User: The target is Immunity protein 50, from the Telluria group: MDERFLNWIEYLDNKAALANPFGGRSPSLDRLHLAQIVIGQAGDFHVSLNFAELPEPSPGRWAENGNDSVQLRLSFFDLNKLSISGAAHEGNLDVAASFGPDGQFKISSNQFNVELRYAYVSAALYPFNSAVFEEPKDWYRR
The starting binder is a nanobody: DVQLQESGGGLVQAGGSLRLSCAASGSISDFFVLGWWRQAPGKEREFVARILPKGRTKLADSVKGRFTISIDSAENTLALQMNRLKPEDTAVYYCFAFNGDFYWGQGTQVTVSS
How does it sit on the target?

Advisor: The structures and binding effects here are all computed estimates, not measurements. Numbering is sequential along each chain rather than by an antibody scheme.

The nanobody covers a face of strands and adjoining loops. Its CDR1 and CDR2 residues F32, V33, L52 and P53 gather around target F77 and Y120, while its R50 forms a salt bridge with target D78. In CDR3, F98 rests on target S75 and F77, D101 pairs with target R73, and F102 meets target H46, W139 and Y140. Framework residues W37, F47 and W104 lean on target loops.

User: For the first trial, true or false: F31→L/K58→R/N99→Q weakens binding.

Advisor: False, it is predicted to bind far more strongly. Binder F31 and N99 have no lasting target contacts, whereas L31 makes a backbone hydrogen bond to target Y120 and the longer Q99 reaches target N14. Binder R58 keeps the lysine's contact with target A42 and adds G43. No mutation can be credited alone. This becomes the template, meaning the best design so far.

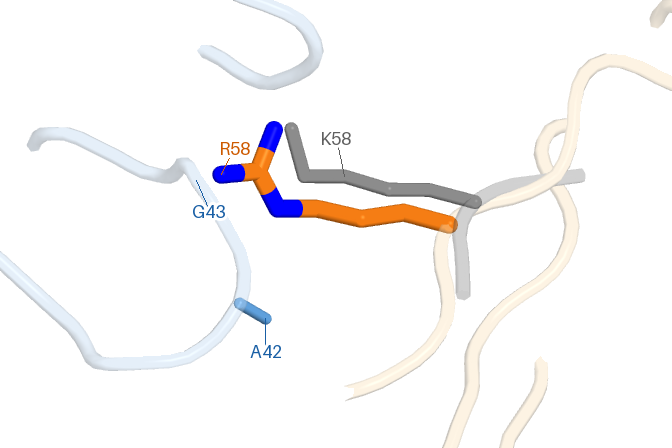
K58→R beside target A42 and G43, with the old side chain gray, the new one orange and target residues blue. Each close-up shows one of several predicted models, with close polar atoms joined by dashes; some don't hold up in repeat predictions, and the text doesn't count them.

User: What is the expected outcome of F98→L relative to the template?

Advisor: Binding is predicted to be impaired. In CDR3, F98 lies against target H46, S75 and F77, and leucine loses H46, although binder F102 picks it up. The broad ring probably spans this patch better than a shorter, branched side chain. F98 stays.

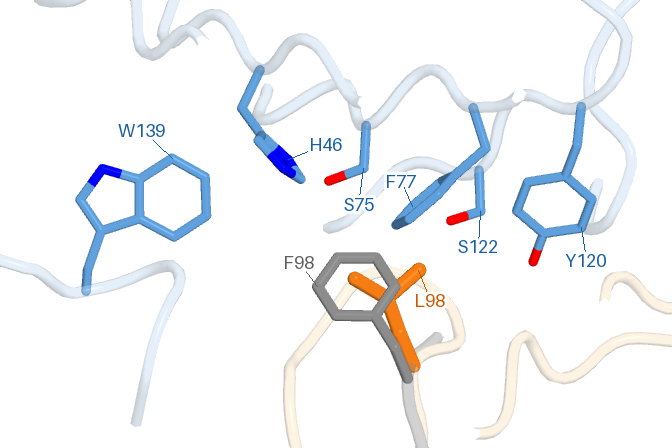
F98→L among target H46, S75 and F77.

User: Is L52→G likely to harm binding?

Advisor: No, it is predicted to help greatly. In CDR2, L52 contacts target F77, D78 and Y120, while glycine only grazes Y120. Binder L31 loses its bond to target Y120 and binder F47 leaves target Q41, but binder F32 gains target D13, N14 and F77. Removing the side chain may let F32 settle more fully onto the surface. G52 enters the template.

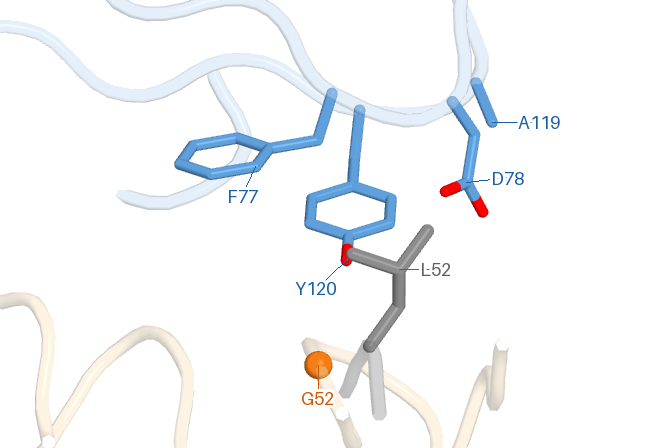
L52→G near target F77, D78 and Y120.

User: Sort V33→F: stronger binder, weaker binder or no change?

Advisor: A much weaker binder, by prediction. Both side chains touch target F77 and Y120 from CDR1, but with phenylalanine, binder R50 loses its contact with F77 and its hydrogen bond to Y120, and binder F32 loses target N14. The ring seems to crowd its neighbours, which new hydrogen bonds elsewhere do not offset. The template is unchanged.

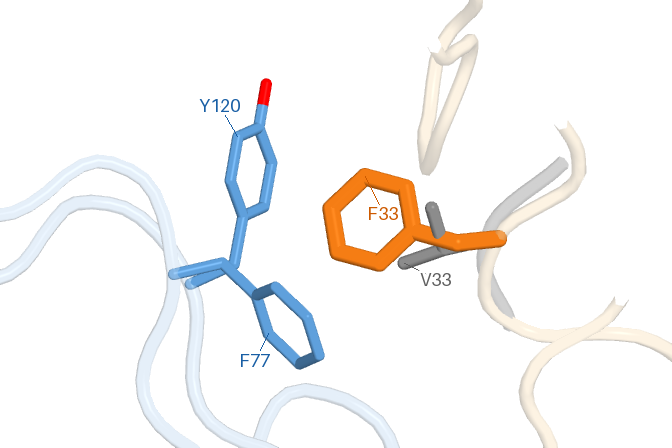
V33→F with target F77 and Y120.

User: True or false: F102→M makes a weaker binder.

Advisor: False; predicted binding barely shifts. In CDR3, F102 touches target H46, W139 and Y140, and methionine keeps only Y140. A flexible hydrophobic side chain apparently suffices, suggesting that the lost contacts contribute little. The template keeps F102.

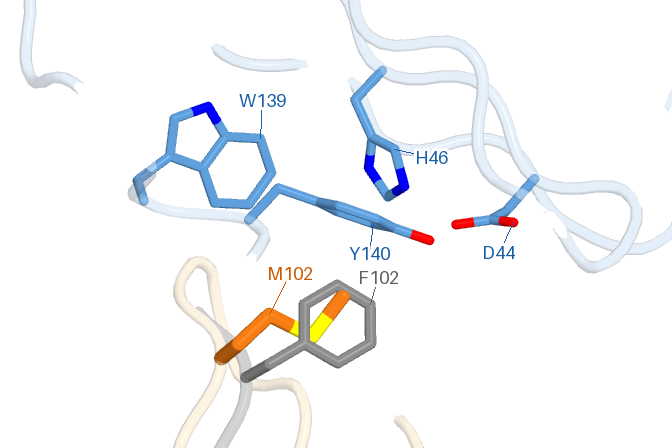
F102→M near target H46, W139 and Y140.

User: How is V33→I expected to compare with the template?

Advisor: Binding is expected to be greatly impaired. Isoleucine keeps valine's contacts with target F77 and Y120, but binder F32 again loses target N14. New links from binder R56 to target D78 and binder D101 to target Y126 do not compensate. Isoleucine is just one carbon larger, so space here appears tight. The mutation is dropped.

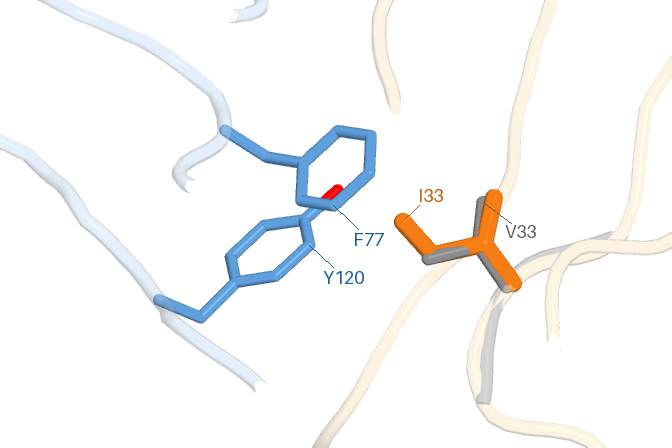
V33→I beside target F77 and Y120.

User: Is V33→A/R58→K likely to be harmful?

Advisor: No, it is predicted to be beneficial. Binder A33 gives up valine's contacts with target F77 and Y120. In CDR2, K58 rests against target D78 without arginine's salt bridge, and binder W37 leaves target Q41. These losses do not explain the gain. Relief of crowding would fit the results with larger residues at binder position 33, but neither mutation is isolated. Both join the template.

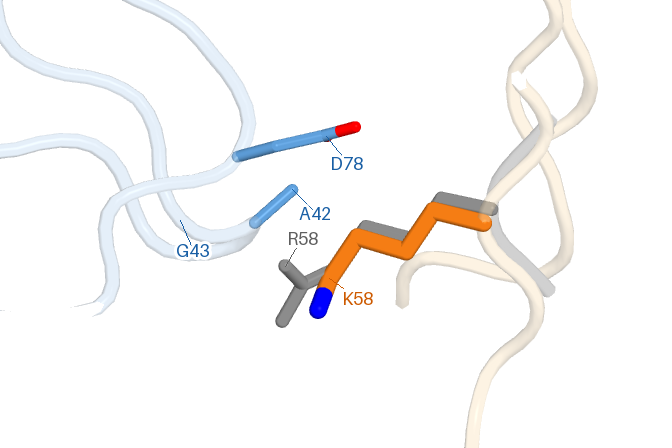
R58→K near target A42, G43 and D78.

User: Where does F32→L/I51→P/G52→P belong: stronger, weaker or unchanged?

Advisor: Far weaker, according to the prediction, which finds no reliable placement for this binder. In the template, F32 lies across target D13, N14, F77, Y120, V121 and S122, while binder I51 and G52 only brush Y120. Losing the ring could matter, and consecutive prolines could distort CDR2 by restricting its backbone. None is kept.

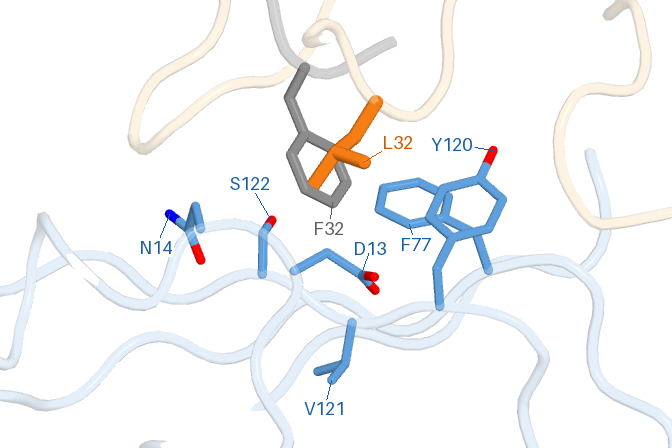
F32→L with target D13, N14, F77 and Y120.

User: True or false: A33→V/P53→G/Q99→N weakens binding.

Advisor: True, predicted binding becomes much weaker. Binder V33 regains target F77, but in CDR2, G53 only skims target Y120, where proline presses on both D13 and Y120. Neither residue at binder position 99 holds a stable contact, and binder F32 loses target N14. Renewed crowding and a looser CDR2 are both plausible causes. The template stands.

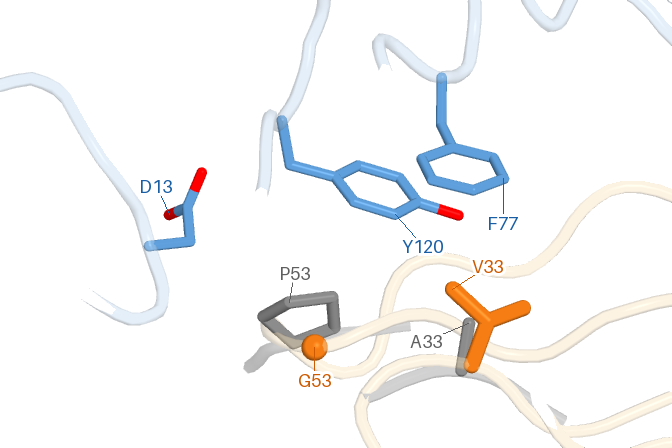
P53→G and A33→V near target D13, F77 and Y120.

User: What is the expected outcome of R50→S/P53→R/F102→L?

Advisor: Binding is predicted to be severely impaired relative to the template, and the variant's position is too uncertain to assign contacts. Template R50 pairs with target D78, lies on F77, and hydrogen bonds to Y120 and the A42 backbone. Serine is probably too short for that, and it has no charge. Replacing binder P53, by target D13 and Y120, or binder F102, by target H46 and Y140, may also contribute. All are discarded.

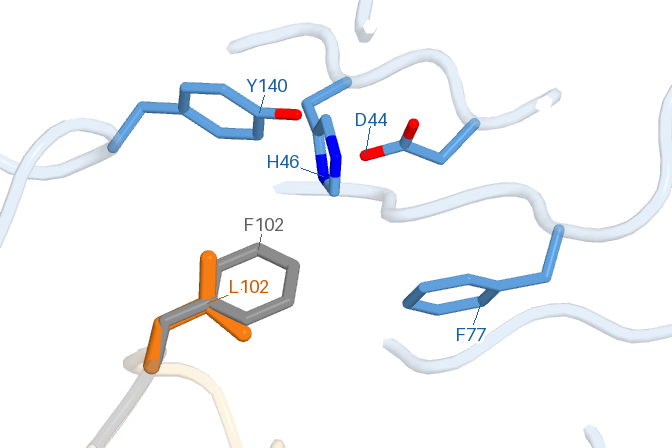
F102→L, overlaid on the template's pose, near target H46 and Y140.

User: Is G52→L likely to hurt binding?

Advisor: Yes, the predicted harm is large. Leucine contacts target F77 and Y120, where glycine hardly reaches Y120. However, binder R50 loses its hold on both, and binder F32 loses target N14. This mirrors L52→G and suggests that leucine displaces interactions worth more than its own. G52 stays.

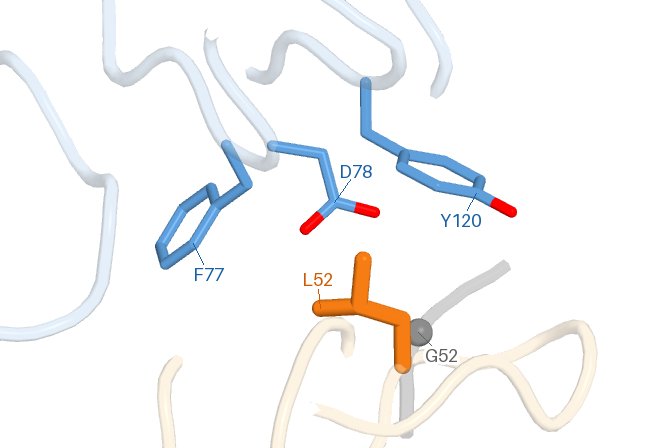
G52→L beside target F77, D78 and Y120.

User: Sort G100→T: stronger, weaker or no change?

Advisor: A weaker binder is predicted. In CDR3, G100 makes a backbone hydrogen bond to target R73, which threonine trades for contact with target A124. Glycine may permit a loop shape that a beta-branched residue resists. The template keeps G100.

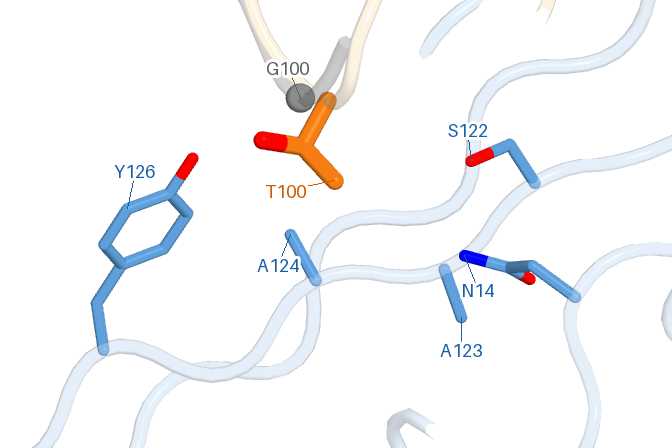
G100→T near target S122, A124 and Y126.

User: True or false: F32→K/K58→V makes a weaker binder.

Advisor: True, it is predicted to be far weaker, with no dependable bound arrangement. Lysine brings a charge to where binder F32 meets the rings of target F77 and Y120, while valine removes a positive charge beside target D78. Either could be costly, and neither is carried forward.

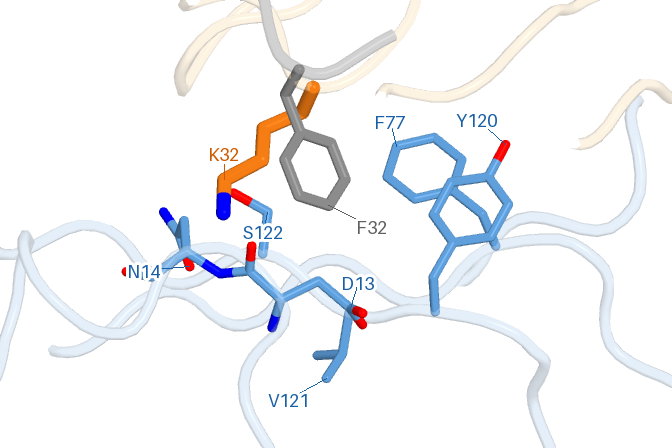
F32→K, overlaid on the template's pose, among target N14, F77 and Y120.

User: How is R50→Y/P53→W expected to fare against the template?

Advisor: Binding is expected to be much impaired. Binder Y50 merely rests on target A42, giving up arginine's salt bridge to target D78, its contact with F77 and its hydrogen bonds to A42 and Y120. Binder W53 meets target D13 and Y120 as proline does. Elsewhere, binder F32 loses target N14 and binder D101 loses its salt bridge to target R73. The missing arginine network is a plausible cause, though tryptophan's bulk may also contribute. Neither mutation is kept.

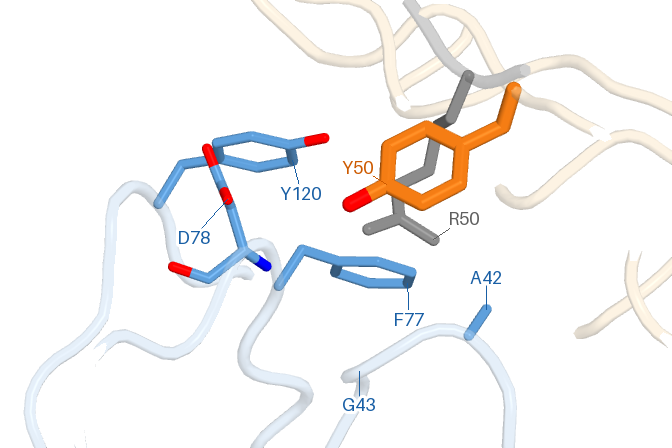
R50→Y among target A42, F77, D78 and Y120.

User: Is F32→L/R56→Q/K58→F likely to be harmful to binding?

Advisor: Yes, it is predicted to be very harmful. Binder L32 keeps the ring's contacts except target N14. In CDR2, Q56 touches target Y120 as arginine does, and F58 meets target A42 instead of D78. Shorter reach in CDR1 and less positive charge near the acidic D78 may both count. The template is retained.

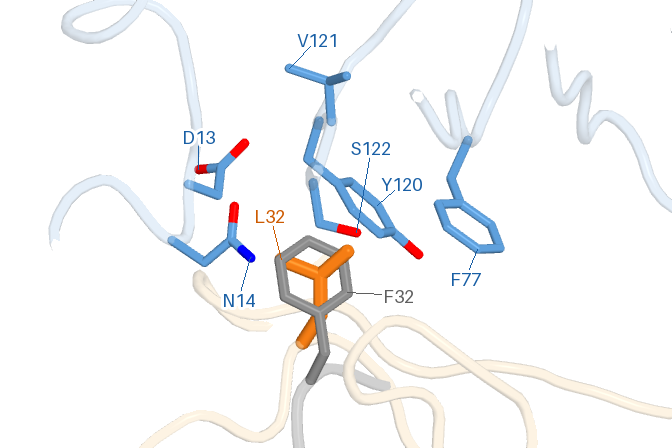
F32→L beside target D13, N14, F77 and Y120.

User: Which bin takes P53→M/K58→Y/D101→V: stronger binder, weaker binder or no change?

Advisor: A far weaker binder is predicted, and its placement on the target is uncertain. In the template, P53 sits against target D13 and Y120, K58 lies by target D78, and D101 forms a salt bridge with target R73. The variant removes two complementary charges and a proline that may steady CDR2, and their shares of the loss cannot be separated. The template stays as it is.

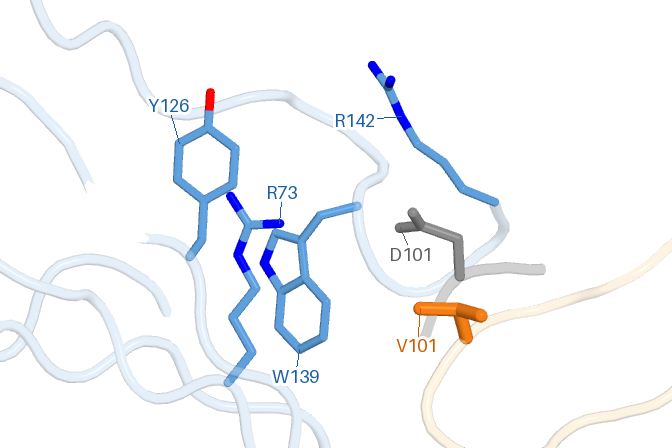
D101→V, overlaid on the template's pose, near target R73, Y126 and W139.

User: Which design comes out best overall?

Advisor: The best is the starting nanobody with F31→L/V33→A/L52→G/N99→Q, and with position 58 back at lysine: DVQLQESGGGLVQAGGSLRLSCAASGSISDLFALGWWRQAPGKEREFVARIGPKGRTKLADSVKGRFTISIDSAENTLALQMNRLKPEDTAVYYCFAFQGDFYWGQGTQVTVSS

It is predicted to bind far more strongly than the start, and its interface is modelled with confidence.

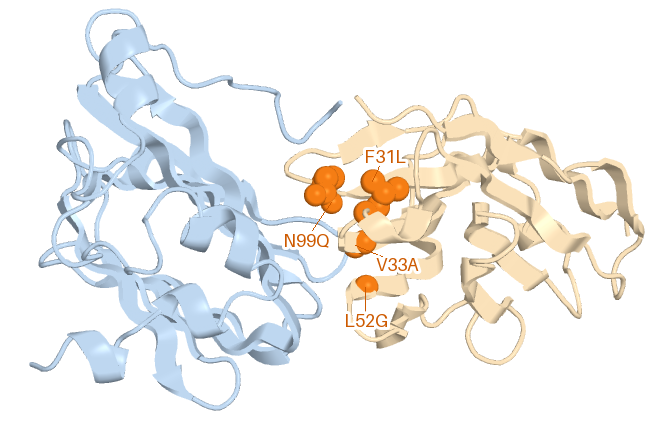
The final complex, with the target pale blue, the binder pale orange and the side chains that differ from the start as orange spheres.

User: What does this target want from a binder?

Advisor: The predictions favor two main anchors around target F77 and Y120. One is the aromatic ring of binder F32, which also reaches target D13 and N14. The other is the long, positive side chain of binder R50, which pairs with target D78. Every variant replacing either fares far worse, although each carries other mutations too.

Those anchors appear to need room. Glycine is favored over leucine at binder position 52, and a small residue such as alanine at position 33. Bulkier side chains there touch the target themselves but seem to dislodge better contacts.

In CDR3, the predictions favor a ring at position 98 over target S75 and F77, and glycine at 100. The acidic D101 complements target R73, while binder position 102 accepts methionine about as well as phenylalanine. Binder P53 and a positive residue at position 58 also look worth keeping, though, as with D101, the evidence comes only from combined mutations.

The predictions argue against added bulk at binder positions 33 and 52 and, less directly, against new prolines in CDR2, a charge in place of F32, or removing the charges that face target D78 and R73.